The target is a SWIM-type domain-containing protein from Pyrodictiaceae.

Target sequence: MSVVEQLVKTAKRSTISAIRILNQDRILYMKLVSTNIVSAMVRGDSGSTYKVIVDIRRGCYYCTCPANIRGRLCKHVIAVIIALERRYGVVVRPKPPSSLASSE

Starting nanobody, numbered sequentially along the chain: QVQLVESGGGLVQAGGSLRLSCGASGTIDIIYEMGWYRQASGKQRELVASITVFGHTDYADSVKGRFTISRDNAKNTVYLQMNSLKPEDTAVYYCKATIIEDFGLKDYWGQGTQVTVSS

Predicted complex (target, then binder):
């Protein structure tokens, strides 16, 4: 099952928005900055740009957009995850939003 | 250029508390990881605590349960809350930031702040 098929089941509205971002070519760059860390820049609907960071092994993510700051898996992160699979065959399974895990 | 400025060090009695702060300034995209290292006189620098942009933390065994690291991603600032301080915690504490740059990660270090715990 592709990552898109799974994301449509759990985050349908954001996944539809992410596909629109991809169709409009709004990922400005996407590059590997370390063994498992991808950095990308995504143009938002208003023209603002947002930085996306993904750990492709662990499924951790961060985005500078307001939705991600509130702990949601945003369309910008989803667009990058879909692009990684489509362009490079890299499958990322994002962790659920809002985590208890970070300080153990 | 990136600069890290530590604050909050000082002299404290055993059992006391201190809070260290480290702010990063300059041309900064995203700080992937910030942390605290310490170096006691005559010893090698060792990790105390670190925290990633995702919120994942790592602690030296000797400080677990007593120290808490946190960060404010918007302010590029990391904090270390140090409770139940012991004379063995006496050291210079250095802030480290690992920053995402165009083609990789780059490490930056602060100048250090002295923490002295008296018995």
């Amino acid at each position: 099952m592709s990552v898109v098929e799974q994301l449509v089941k759990t985050a349908k509205r954001s996944t539809i928005s992410a596909i629109r971002i991809l169709n409009q070519d709004r990922i400005l760059y996407m590059k590997l900055v370390s063994t498992n860390i991808v950095s990308a820049m995504v143009r938002g609907d208003s023209g603002s740009t947002y930085k996306v960071i993904v750990d492709i092994r662990r499924g951790c993510y961060y985005c500078t957009c307001p939705a991600n700051i509130r702990g949601r898996l945003c369309k910008h992160v989803i667009a990058v995850i879909i692009a990684l699979e489509r362009r490079y065959g890299v499958v990322v399974r994002p962790k659920p939003p809002s985590s208890l895990a970070s300080s153990e | 250029q990136v600069q890290l400025v530590e604050s909050g060090g000082g002299l404290v009695q055993a059992g006391g508390s201190l809070r260290l702060s480290c702010g990063a300034s300059g041309t900064i995209d995203i700080i992937y990881e910030m942390g605290w290292y310490r170096q006691a006189s005559g010893k090698q620098r060792e990790l105390v605590a670190s925290i990633t942009v995702f919120g994942h933390t790592d602690y030296a065994d000797s400080v677990k349960g007593r120290f808490t690291i946190s960060r404010d991603n918007a302010k590029n600032t990391v904090y270390l809350q140090m409770n139940s301080l012991k004379p063995e915690d006496t050291a210079v504490y250095y802030c480290k930031a690992t920053i995402i740059e165009d083609f990789g990660l780059k490490d930056y270090w602060g100048q250090g702040t002295q923490v002295t715990v008296s018995s």

All structures and effects described here are computed predictions, and none has been measured.

The first mutant, V53I with H56E in the binder's CDR2, is predicted to bind better than the starting design. Binder H56 rests against target C60, whereas E56 forms salt bridges with target R58 and K95. I53 keeps the valine's contact with target Y62. The new charge pairing is the likelier cause, although the substitutions are not tested apart. Both enter the running best.

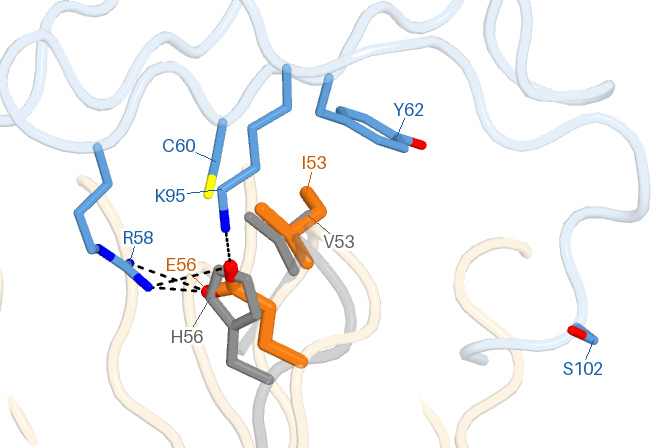
H56E and V53I near target R58, C60, Y62 and K95, with old side chains gray, new ones orange and target residues blue. Each close-up shows one of several predicted models, with close polar atoms joined by dashes; some don't hold up in repeat predictions, and the text doesn't count them.

Combining I30L in CDR1 with F54H in CDR2 gives a large predicted loss against the running best. Binder I30 lies against target K51 and I53, and F54 covers target I53, D55, C60, Y61 and Y62. The mutant has no reliable docked position. A smaller, more polar histidine may serve that broad patch poorly, but the leucine could also contribute. Neither is kept.

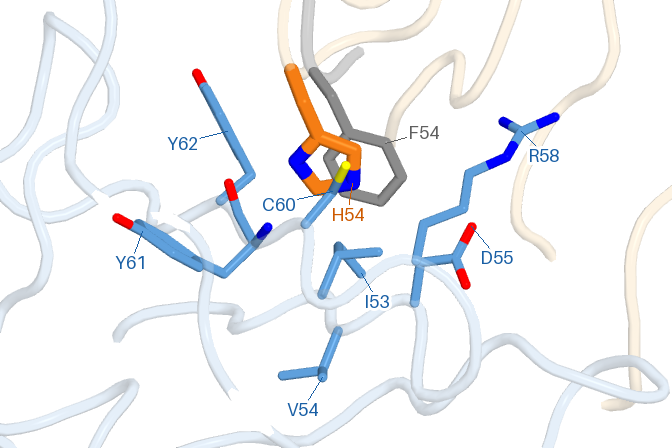
F54H with target I53, D55, C60, Y61 and Y62.

With I100L and G104I in CDR3, computed binding goes down. Binder I100 touches target V33 and I53, but leucine, branched differently, reaches only V33. G104 grazes target V33, while I104 finds no lasting partner. Binder F103 gains contacts with target Y29 and K31, but L105 leaves target S34. The losses apparently outweigh the gain, and the running best stands.

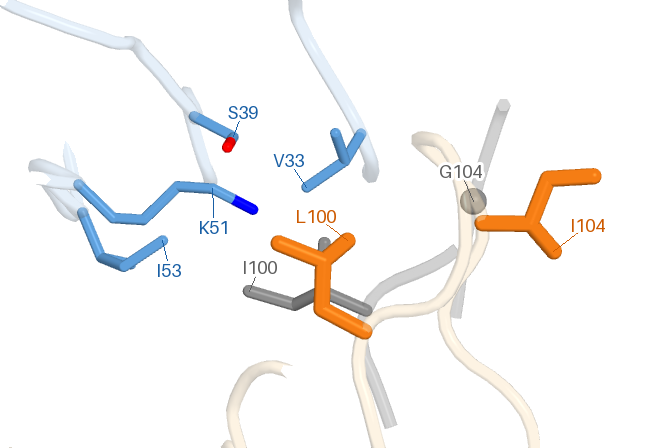
I100L and G104I with target V33, S39, K51 and I53.

The CDR3 pair I99L and G104S is expected to help. Neither residue at position 99 holds a target contact, and S104, like the glycine, only brushes target V33. However, binder F103 settles against target Y29 and K31, this time without the loss of other contacts. Replacing the flexible glycine may favor a loop shape that presents this ring. Both substitutions are carried forward.

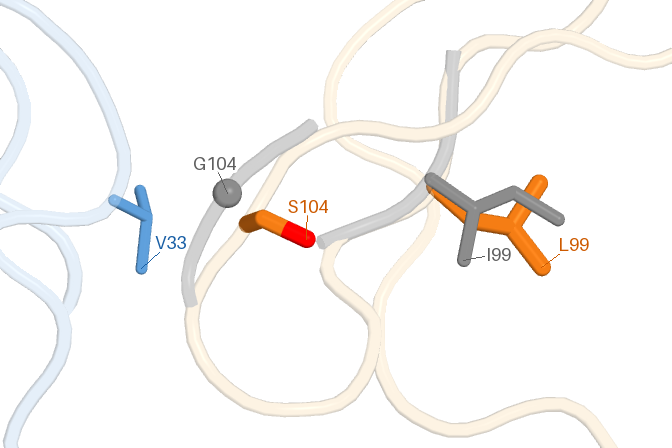
G104S and I99L with target V33.

The mutant carrying Y32E, I51A and F103L ranks far worse. In CDR1, binder Y32 lies on target I37, which the glutamate hardly reaches. Position 51 makes no stable contact before or after, L103 still meets target Y29 and K31, and binder F54 picks up target I37. Placing a charge where a ring covered a hydrophobic side chain is a plausible cause, though A51 might also loosen the nanobody's core. All three are discarded.

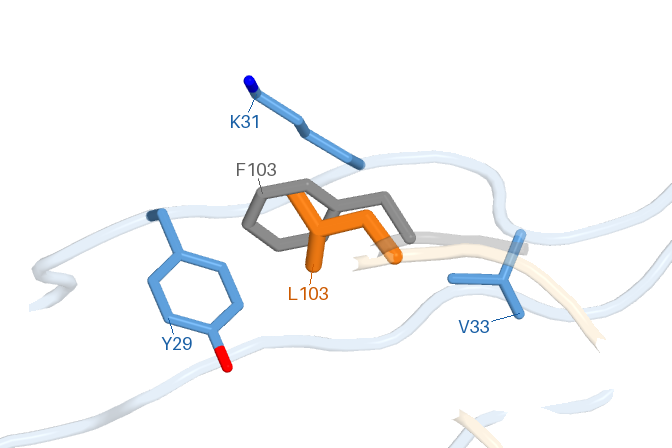
F103L with target Y29, K31 and V33.

Y32E together with I53D is predicted to bind much worse and is not retained. The binder's Y32 and I53 normally cover target I37 and Y62, respectively, and with both replaced, no convincing complex emerges. Burying carboxylates against these largely nonpolar side chains is probably costly.

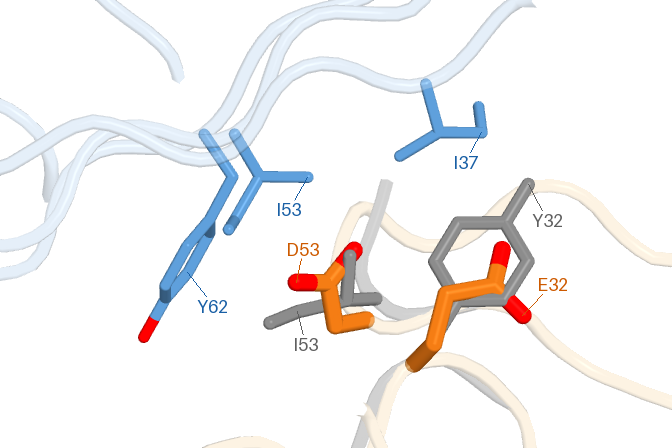
I53D and Y32E, laid onto the earlier design's pose, with target I37, I53 and Y62.

F103Y and L105M in CDR3 leave computed binding about the same. Binder Y103 contacts target Y29 and K31 as the phenylalanine does, and M105 keeps the leucine's contact with target S34 while extending to I37. These conservative exchanges seem tolerated, but the added contact brings no evident benefit, so the running best is unchanged.

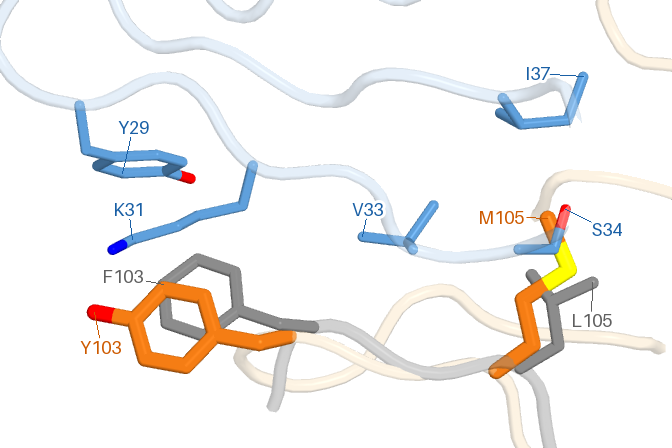
F103Y and L105M with target Y29, K31, V33, S34 and I37.

Introducing I51R and F54W is expected to hurt badly. The mutant cannot be placed on the target with confidence. Tryptophan may be too bulky for the site that binder F54 occupies around target C60 and Y62. Alternatively, since binder I51 has no regular target partner, arginine there may disturb the nanobody itself. The pair is dropped.

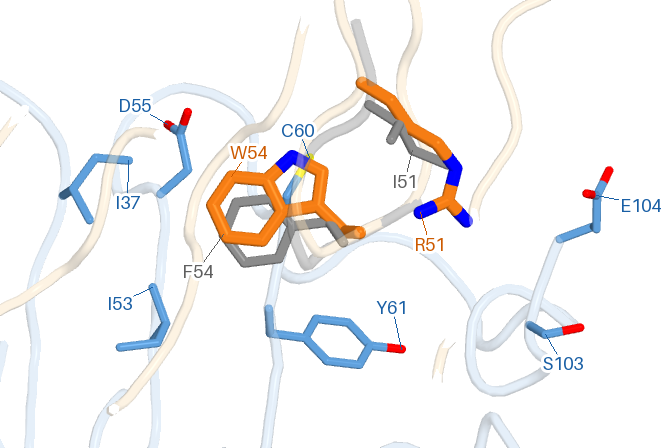
F54W and I51R with target I37, I53, D55, C60 and Y61.

A large predicted loss follows Y32R with I53S. The binder gives up the side chains that meet target I37 and Y62, and its placement becomes uncertain. With both signs of charge now tried at position 32, lost hydrophobic packing is a more consistent explanation than the sign of the charge. The running best remains.

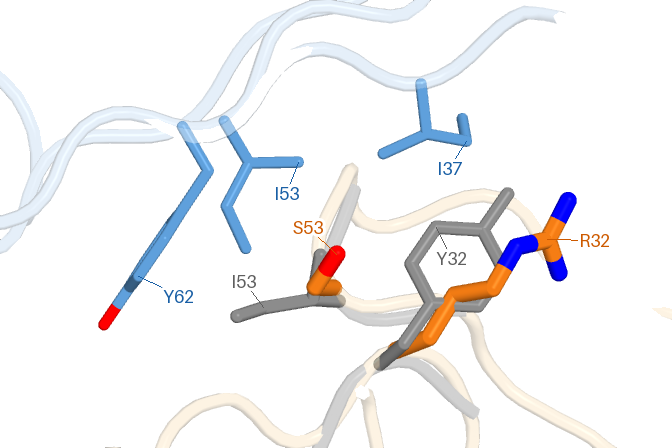
Y32R and I53S with target I37, I53 and Y62.

The mutant with F103Y and S104G ranks worse and is set aside. Binder F103 sits against target Y29 and K31, but Y103 leaves them and only skims target V33. Position 104 stays marginally in touch with that valine. Because Y103 keeps its contacts in the earlier mutant that retains S104, the return to glycine probably lets the loop slip.

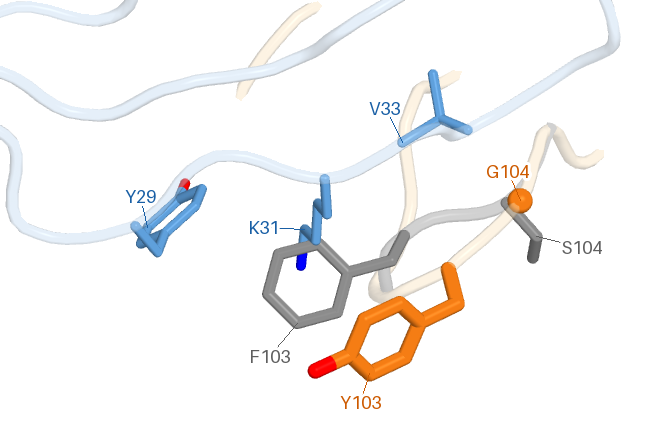
F103Y and S104G with target Y29, K31 and V33.

Computed binding falls sharply with I51L, I100W and F103V. No dependable binding mode remains. Tryptophan could crowd target V33 and I53, where binder I100 fits, and valine may be too short to replace F103 against target Y29 and K31. The role of the noncontacting position 51 is unclear. None is adopted.

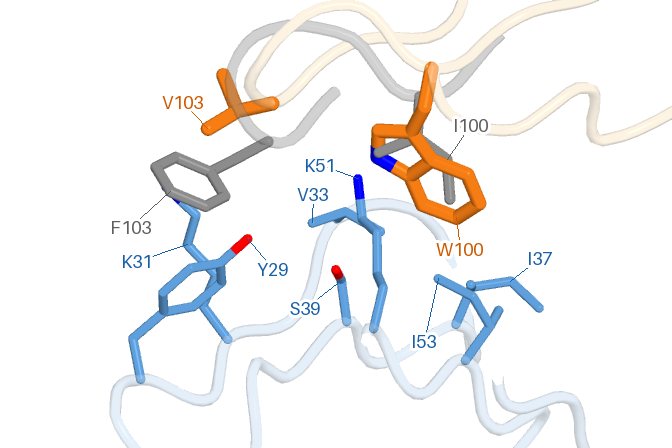
I100W and F103V with target Y29, K31, V33 and I53.

Y32T, F54L and L105F, one in each CDR, are together predicted to bind far worse. The original binder residues contact target I37, the patch around Y62, and S34, respectively, whereas the mutant has no well-defined position. Losing the aromatic rings at 32 and 54 is a likely reason, though added bulk at 105 cannot be excluded. The running best is kept.

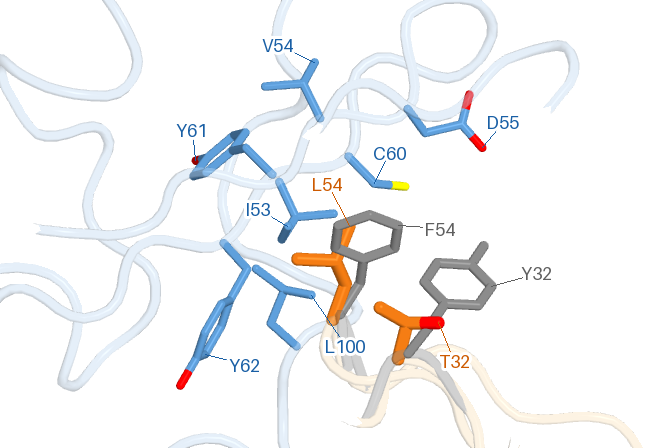
F54L and Y32T, laid onto the earlier design's pose, with target I53, D55, C60, Y61 and Y62.

The adjacent substitutions I53L and F54N rank much worse and are not taken forward. Binder I53 and F54 both lean on target Y62, and without them the docking is unreliable. Leucine preserves hydrophobic character, so suspicion falls mainly on the small, polar asparagine.

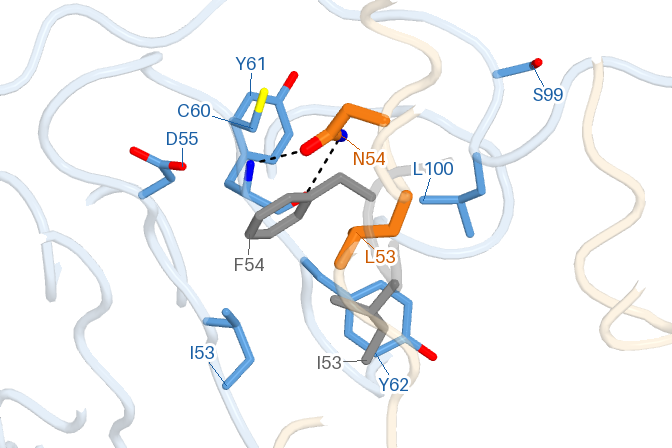
F54N and I53L with target I53, D55, C60, Y61 and Y62.

For Y32G, I53V and F54S, the result is a steep predicted loss. Again the interface is unresolved. Valine at binder position 53 already contacts target Y62 in the starting design, which points instead to the removal of the rings over target I37 and the C60–Y62 stretch. The mutant is discarded.

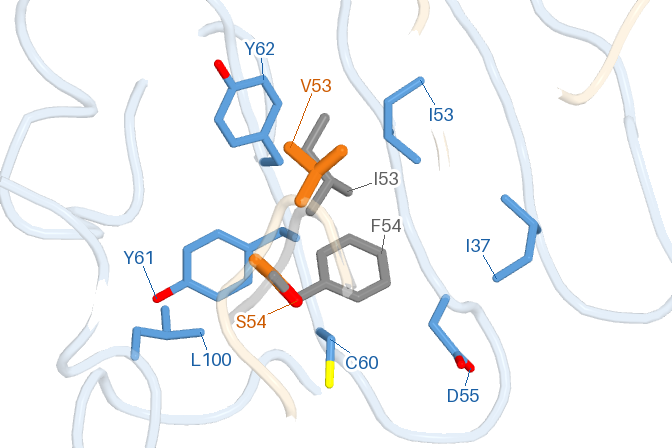
F54S and I53V, laid onto the earlier design's pose, with target I37, I53, C60, Y61 and Y62.

The combination of I30F, T52N and I100S gives a large predicted gain, and the binder shifts on the target. Where binder I30 meets target K51 and I53, F30 spans target V33, S39 and I53. S100 gives up the isoleucine's packing on target V33 and I53, retaining only a faint touch on V33. N52 just reaches target R58, whereas T52 has no persistent contact.

In the new position, binder I53 also meets target I53, framework N73 hydrogen-bonds to target Y62, and the L105 backbone hydrogen-bonds to the backbone of target V33. The small serine may make room for the phenylalanine and allow a closer fit, but no substitution can be credited alone. All three join the running best.

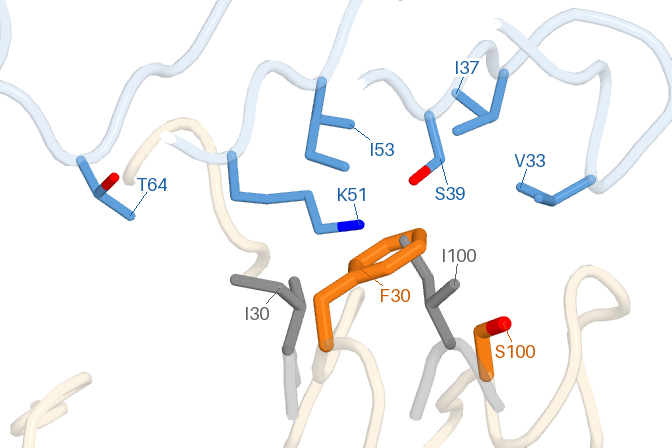
I30F and I100S with target V33, I37, S39, K51 and I53.

Against this running best, F54L with L105G is expected to hurt greatly. The modelled complex is no longer trustworthy. Leucine lacks the flat face that binder F54 offers the target's C60–Y62 stretch. Glycine removes the L105 side chain from target V33 and S34, and its flexibility may weaken the backbone hydrogen bond. Neither is retained.

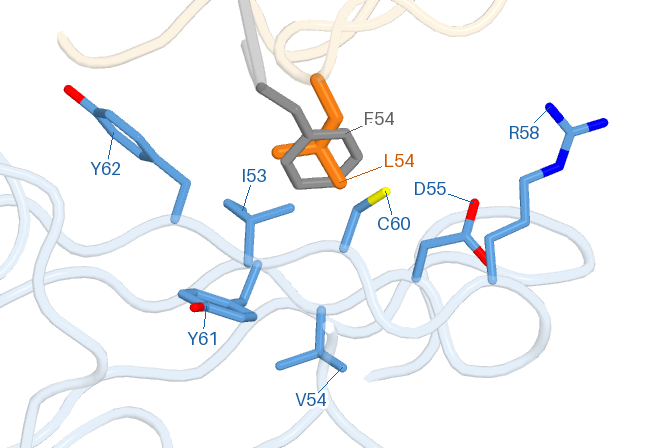
F54L with target I53, D55, C60, Y61 and Y62.

With F30I, E56R and F103Y, computed binding drops a long way. The mutant lacks a credible docked arrangement. Binder R56 would put a positive charge beside target R58 and K95, the glutamate's partners, and I30 may underfill the site on target V33, S39 and I53 now that position 100 is small. Tyrosine at 103 is tolerated in an earlier mutant, making it a less likely cause. The running best stands.

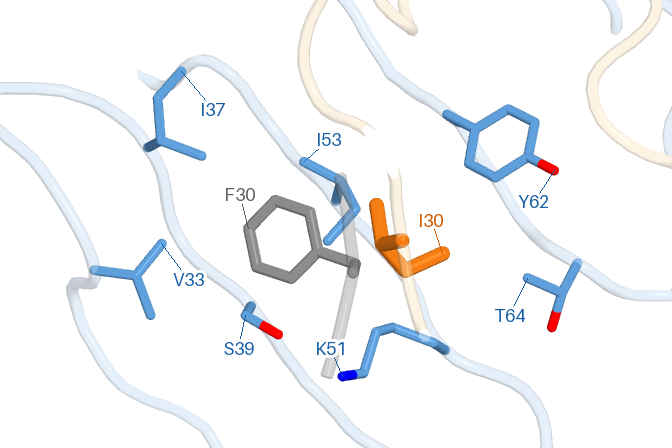
F30I with target V33, S39, K51 and I53.

The best design overall carries I30F, T52N, V53I, H56E, I99L, I100S and G104S. It has a confidently modelled interface and is predicted to bind far better than the starting nanobody.

Final sequence: QVQLVESGGGLVQAGGSLRLSCGASGTIDFIYEMGWYRQASGKQRELVASINIFGETDYADSVKGRFTISRDNAKNTVYLQMNSLKPEDTAVYYCKATLSEDFSLKDYWGQGTQVTVSS

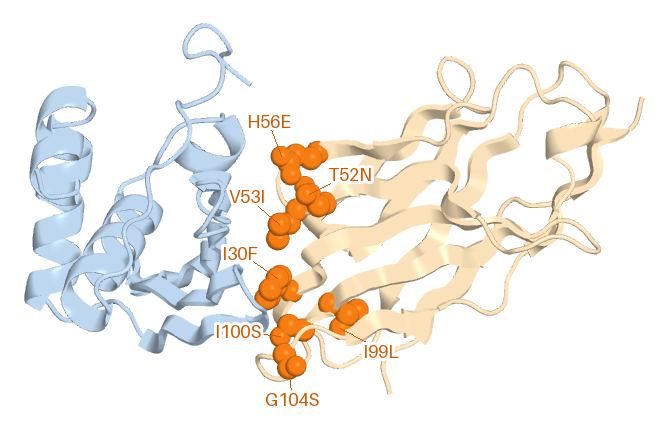
The whole final complex, with the target pale blue, the binder pale orange and side chains that differ from the start as orange spheres.

The predictions favor a binder that covers the target's strands with aromatic and aliphatic side chains. Binder F54 spreads over target I53, D55 and C60–Y62, supported by isoleucine at 53, while Y32 covers target I37. Phenylalanine at 30, accompanied by N52 and a small residue at 100, suits target V33, S39 and I53. In CDR3, the favored arrangement has F103 against target Y29 and K31, serine rather than glycine at 104, and a hydrophobic residue at 105 beside target V33 and S34. Polar contacts complete the interface: binder D29 pairs with target K51, E56 with target R58 and K95, and N73 with target Y62.

The predictions disfavor charged or small polar residues at binder positions 32 and 53, a positive charge at 56, and every replacement tried for Y32 or F54. Because these substitutions always occur in combination, the repeated losses at 32 and 54 give the firmest guidance: keep both rings.